Mutating an antibody against an actinomycete polyketide cyclase

A loop phenylalanine flanked by two prolines marks this site on the target, an actinomycete protein of the polyketide cyclase / dehydrase and lipid transport family. The binder is an antibody Fv with chains VH and VL, each numbered sequentially. Every structure and every effect on binding here is computed, not measured.

Target: MPLVVRTISLPVPAARAWDLIGDFAAVDRWMPGIDRLELRGGPPGTPEVERVVHSGGMEFVERLVAVDDAAMRMVYSMPDPPFPIAGHQATLAVTADPGGGCTVSWSARFEADDGVVEAVDEQMGTGAFQVGLDALAKWFDRAGRTS

Starting design: VH: QVQLVQSGAEVKKPGSSVKVSCKASGGTSFMPVIGWVRQAPGQGLEWVGSVITVFGTANYARKFQGRVTITADKSSNIAYMELTSLRFEDTAVYYCARHVSENEPDEDTVDYSDKEVWGQGTTVTVSS VL: QSALTQPPSASGSPGQSVTISCTGTYNDFGDYNYVSWYQQHAGKVPKLMIFEDSFRPSGVPDRFSGSKSGNTASLTVSGLQAEDEADYYCSSSNGRTFTQVFGGGTKLTVL

A model of the two together, with the target as the first chain:
């Protein structure tokens, strides 16, 4: 079963990173390339709520499966992805680093034909996950934020 | 900045086929979709079809189903529209277009004022 | 596949407001369908003026506004200027199937 993973180290405490990224309903606050965000299907931040992410003329419907604020981890799925994949489940998590700072991990598992796995890694891993994680690094860079 | 450059004008006979190319350069977009739109002389805009270039997933207007094939070559960054069994009413300018989403946190160096980029158009004339 | 319905023409004097309608079926304006508006000057490629029903790309003046209610979308051009004279097209795009349909177009004349 294919796995796409991207990680980044941030020079801030894990809880500070989680305060920004742990809100499923507010991903457009930090993730670039979102033209519009809609919420439906329940109270924000609770399982089974869906966010409809509009980007590149496409709709990405994502359903919150679980959130654990104490573990700084959330799990969501795409029930009807615009990718040629099935069984998609993604995890966004923050882990405190031993010397201070934190590591943010963004990953997804899915079923796909072998011929498309590399293209999915390029689009989801590089085009979405890495772009978002790089944006977090810039968010917490005080010099970059004042420029 | 993203640019779309299309192949040159074509003159074709009824019953033949035409294949128009659209090369994208500059910029990057997540999940690029190339759409094809035509405009017959003195007429309005008409959607022909679209393709998600990295997967080759295409959808077509019903009017063209069975006669149109839209493809993409990811390695060359070129999309193609092929229309077969040409008729006089297929005479039109054929445009490719692509959505662009801003994803630069520091936009001092990039100006994505347009959300779509259009090619210059390819005139296809069907004439006996 | 049907086109969206637009009036074939519209007109106004400089400084006035004009609203161009765009009417479709329920299937054209459902939950996954989003309206765009395009401006096309003679001999030019179309330019996107409104996307996602009501949003303007950067660089489009705020005197252009879009709205959608039920099966009708509207483009309002306020403070008309001579350069607004052009053909205007609405379209409805499906963000899940990547399909699109255009209106027949409206020729806007500035008197």

Each variant is made from the template, the best design so far.

1. VH Phe55 rests against target Phe83, Pro84, Ala119 and Val120, and VH His99 against target Gly56 and Gly57. Does VH F55V/H99Y raise binding? Prediction: It doesn't; it lowers it sharply. No reliable bound arrangement emerges, so the contacts cannot show which mutation is responsible.

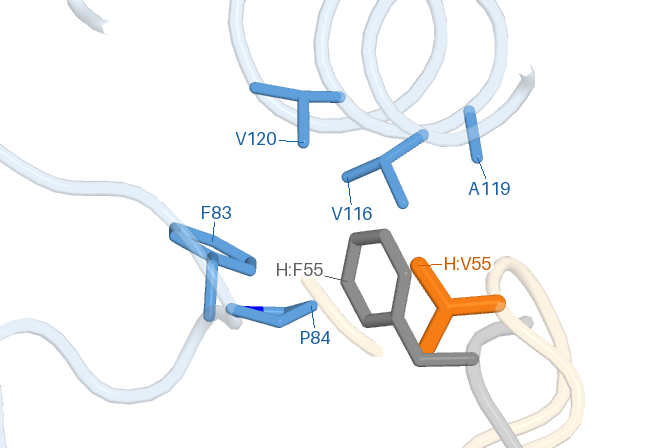
VH F55V near target Phe83, Pro84 and Val120, with the old side chain gray, the new one orange and target residues blue. Only one of the repeated predictions is pictured each time, with dashes for its possible hydrogen bonds; the text goes by what most predictions agree on, which may be fewer bonds.

2. VH Phe30, in CDR-H1, nestles against target Phe60, Gln123 and Ala128. Does VH F30H weaken the interaction? Prediction: Yes, greatly. The antibody can no longer be placed with confidence. Histidine keeps a ring but is probably too polar for this largely hydrophobic patch.

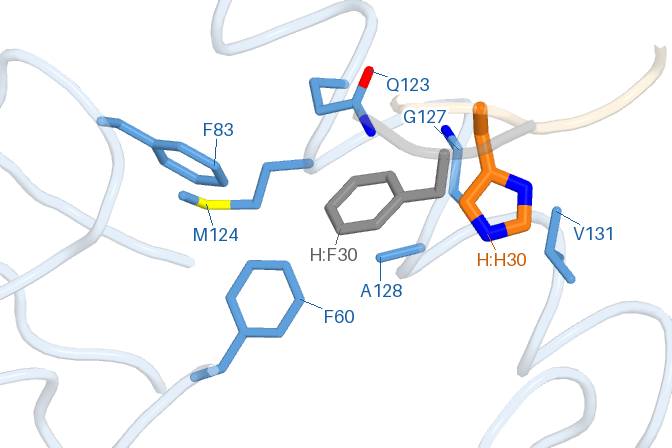
VH F30H beside target Phe60, Gln123 and Ala128.

3. Does VH F30Q, replacing the same ring beside target Phe60, leave binding unchanged? Prediction: No, binding falls steeply. Again there is no dependable complex. The failure of both polar replacements suggests that this spot needs a hydrophobic side chain.

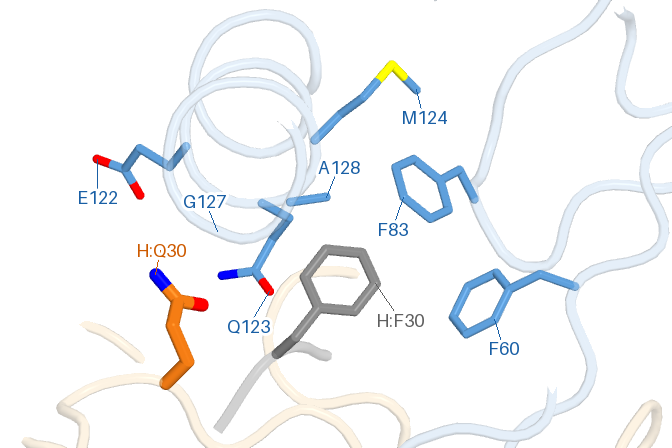
VH F30Q laid onto the template's pose, near target Phe60, Gln123 and Ala128.

4. VL Tyr34 hydrogen-bonds to target Glu38 and touches target His54 and Glu59, while VL Phe55 leans on target Arg36. Does VL Y34T/F55N raise binding? Prediction: It does, and this becomes the template. The threonine only grazes the target, the asparagine hydrogen-bonds to the backbone of target Asp35, and VL Asp53 gains a salt bridge to target Arg36. Smaller side chains may let CDR-L2 settle against this strand, although VH Val33 and Ser101 lose contacts.

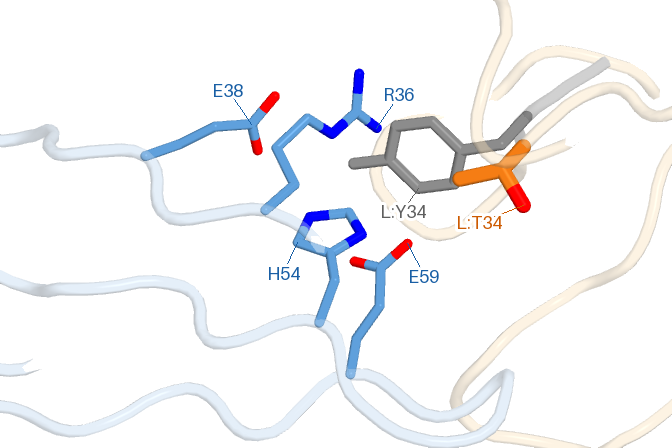
VL Y34T with target Arg36, Glu38, His54 and Glu59.

5. The framework residue VL Phe51 now lies against target Asp35. Does VL F51S weaken the interaction? Prediction: No, the interaction tightens, and the mutation is kept. The serine makes no lasting contact, but VH Ser101 regains its hydrogen bond to target Asp35, and VH Val33 returns to target Met58. Removing a bulky ring beside the aspartate plausibly makes room for polar partners.

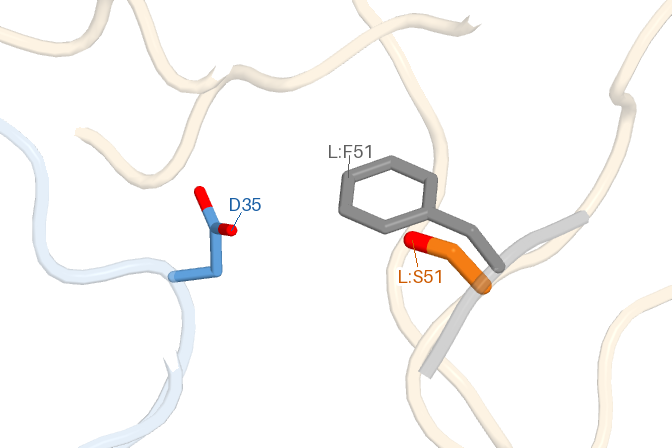
VL F51S next to target Asp35.

6. VH Met31 contacts target Met58, Phe60, Phe83 and Gln123, while VH Pro105 lies along target Arg29 to Pro32. Does VH M31H/P105W leave binding unchanged? Prediction: No, binding drops heavily. No trustworthy placement is found. Histidine may suit the hydrophobic cluster poorly, or tryptophan may crowd CDR-H3; the two effects cannot be separated.

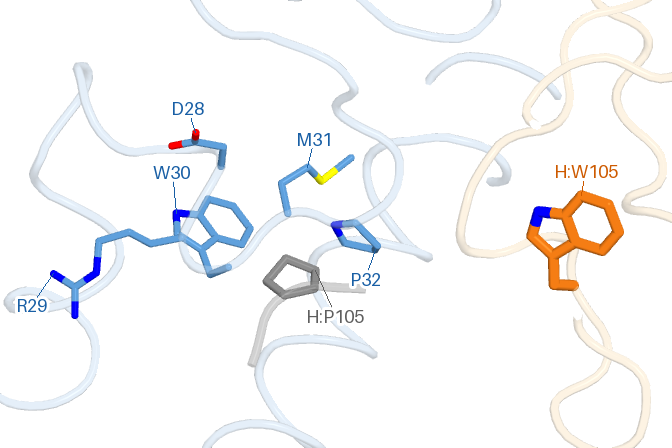
VH P105W laid onto the template's pose, beside target Asp28 to Pro32.

7. VH Phe55 covers target Phe83, Pro84, Val116, Ala119 and Val120, and VH Pro105 still sits by target Trp30. Does VH F55L/P105E raise binding? Prediction: It doesn't; it lowers it a great deal. The leucine reaches only target Phe83, the glutamate finds no stable partner, and VH Met31, Ser101 and Asn103 lose hydrogen bonds. Losing proline's rigidity may unsettle CDR-H3, though the leucine could contribute too.

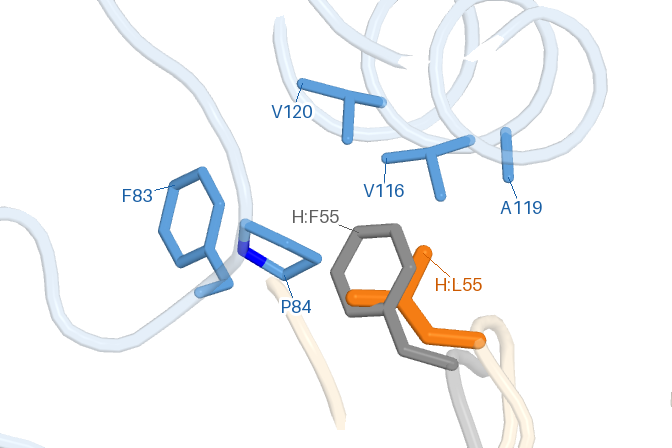
VH F55L facing target Phe83, Pro84, Ala119 and Val120.

8. VH His99 hydrogen-bonds to target Asp35 and touches target Gly56 and Gly57, whereas VL Asn33 just brushes target Glu59. Does VH H99Q/VL N33M weaken the interaction? Prediction: Yes, severely. The glutamine retains only target Gly56, and the methionine holds on to nothing. The lost bond to the aspartate is a plausible cause, but neither mutation is tested alone.

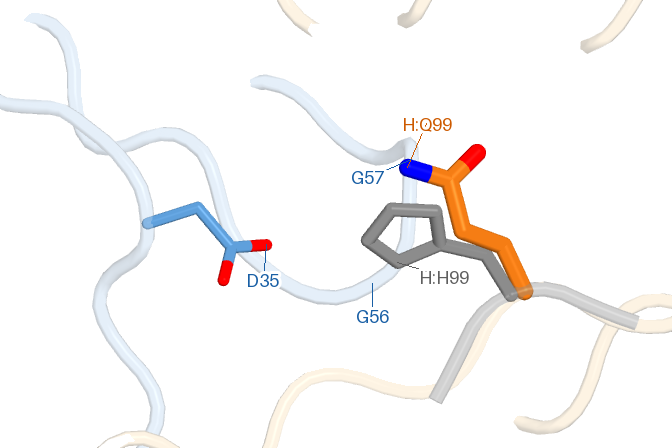
VH H99Q with target Asp35, Gly56 and Gly57.

9. Does VH F55V alone, removing the ring that spans target Phe83, Pro84 and the helix around Ala119, leave binding unchanged? Prediction: Yes, roughly unchanged, so the template stays. The valine touches target Pro84 and Val116, while VH Phe30 reaches target Phe83 and VH Met31 reaches target Val120, perhaps compensating. This casts suspicion on VH H99Y in variant 1, although the template there differs.

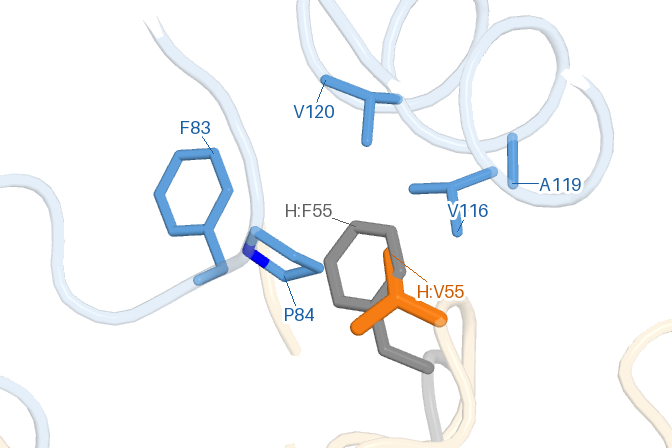
VH F55V near target Phe83, Pro84 and Val116.

10. VH Ser101 touches target Gly33 and hydrogen-bonds to target Asp35 and the backbone of target Gly56. Does VH S101G raise binding? Prediction: It doesn't; it lowers it markedly. Glycine keeps none of these contacts, and VL Tyr32 loses its bond to target Arg40. The serine hydroxyl probably anchors CDR-H3, which glycine may also make floppier.

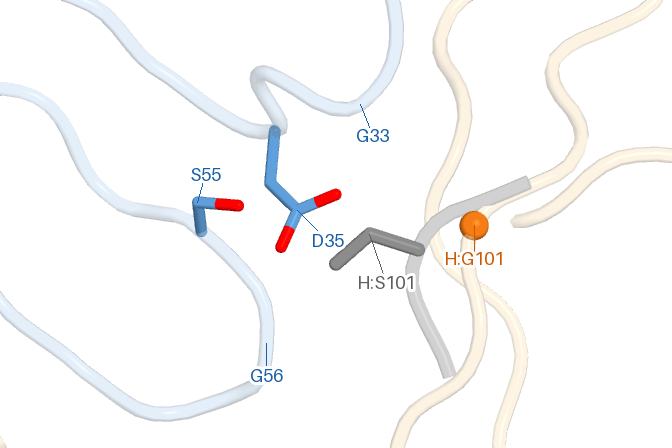
VH S101G among target Gly33, Asp35 and Gly56.

11. VL Thr34 only skims target Arg36, His54 and Glu59. Does the reversion VL T34Y weaken the interaction? Prediction: Yes, it weakens it. The tyrosine hydrogen-bonds to the backbone of target Gly57, but VL Tyr32 lets go of target Arg40. The larger ring may shift how VL sits, suggesting that threonine contributes to the gain in variant 4.

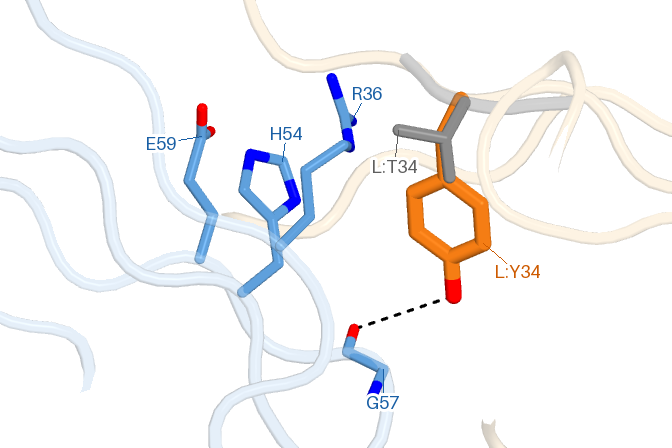
VL T34Y with target Arg36, His54, Gly57 and Glu59.

12. VH Asp114 sits against the like-charged target Asp35. VL Arg96 touches target Glu59 and forms a salt bridge with target Asp80. Does VH D114F/VL R96F leave binding unchanged? Prediction: No, binding goes far down. VH Phe114 meets target Gly33, Asp35 and Gly56, but VL Phe96 hardly reaches the arginine's former partners. Losing the salt bridge may outweigh any relief from repulsion, or the new VH ring may itself fit badly.

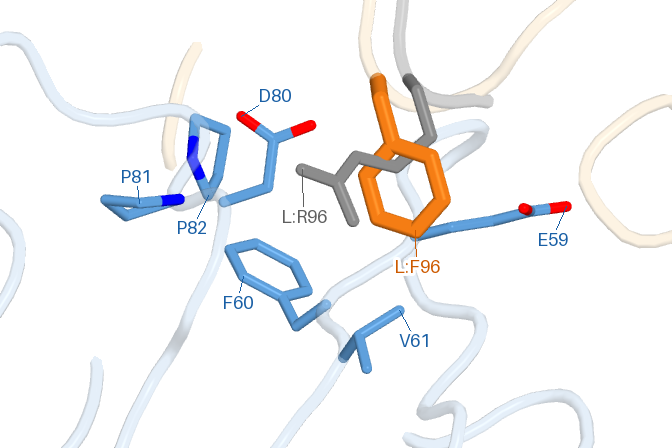
VL R96F near target Glu59 and Asp80.

13. VH Tyr112 makes only glancing contact with target Asp28, Ile34 and Asp35. VL Tyr32 hydrogen-bonds to target Arg40 and rests on target Glu59 and Val61. Does VH Y112R/VL Y32R raise binding? Prediction: It does, and both mutations join the template. VH Arg112 forms a salt bridge with target Asp28, and VL Arg32 with target Glu59. Matching these acids seems to outweigh placing a positive charge near target Arg40, though each arginine's share is unknown.

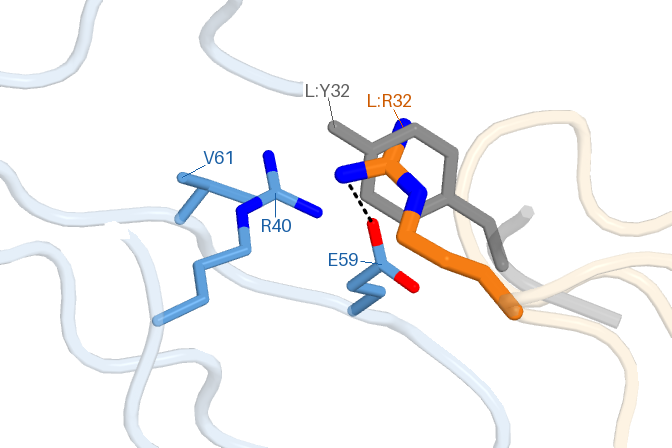
VL Y32R beside target Arg40, Glu59 and Val61.

14. VH Ile52 presses on target Met58, and VL Asp53 forms a salt bridge with target Arg36. Does VH I52P/VL D53E weaken the interaction? Prediction: Yes, by a wide margin. Neither new residue keeps a steady contact, and VH Phe30 and Met31 lose some packing. Proline may distort CDR-H2, and glutamate may be too long to preserve the salt bridge.

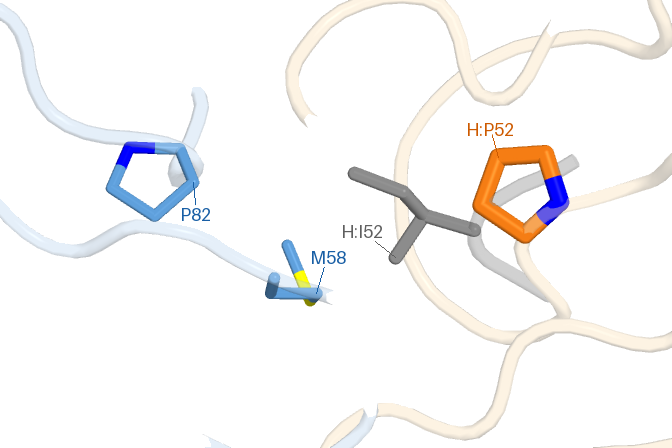
VH I52P near target Met58 and Pro82.

The best design is variant 13, predicted to bind far better than the start. It carries VH Y112R and VL Y32R/Y34T/F51S/F55N.

Final design: VH: QVQLVQSGAEVKKPGSSVKVSCKASGGTSFMPVIGWVRQAPGQGLEWVGSVITVFGTANYARKFQGRVTITADKSSNIAYMELTSLRFEDTAVYYCARHVSENEPDEDTVDRSDKEVWGQGTTVTVSS VL: QSALTQPPSASGSPGQSVTISCTGTYNDFGDRNTVSWYQQHAGKVPKLMISEDSNRPSGVPDRFSGSKSGNTASLTVSGLQAEDEADYYCSSSNGRTFTQVFGGGTKLTVL

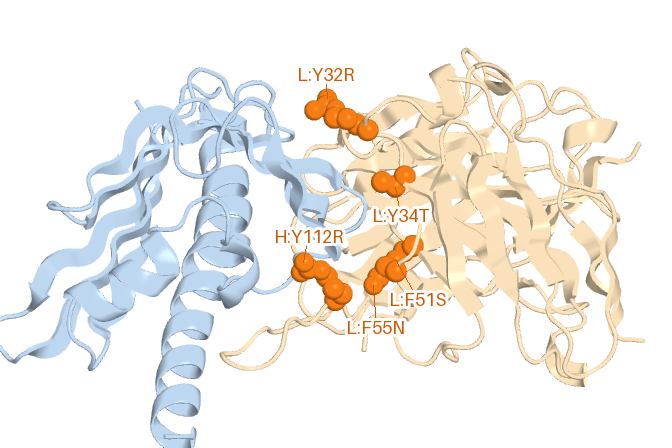
The whole final complex, with the target pale blue, the binder pale orange and side chains that differ from the start as orange spheres.

What does this target want from a binder? The predictions favor hydrophobic side chains, VH Phe30 and Met31, against the patch around target Phe60 and Phe83, with VH Ile52 on target Met58. Nearby, VH position 55 accepts valine as well as phenylalanine. In CDR-H3, they favor keeping VH His99 and Ser101 as hydrogen-bond partners for target Asp35, and VH Pro105 against target Trp30.

Around this core, they favor complementary charges: VH Arg112 for target Asp28, VL Arg32 for target Glu59, VL Arg96 for target Asp80 and VL Asp53 for target Arg36. VH Glu104 and Asp106 also pair with target Arg142, though neither is varied. Small polar side chains suit VL positions 34 and 51. The predictions argue against bulky rings at those two positions, polar residues at VH position 30, and removing the side chain of VH Ser101.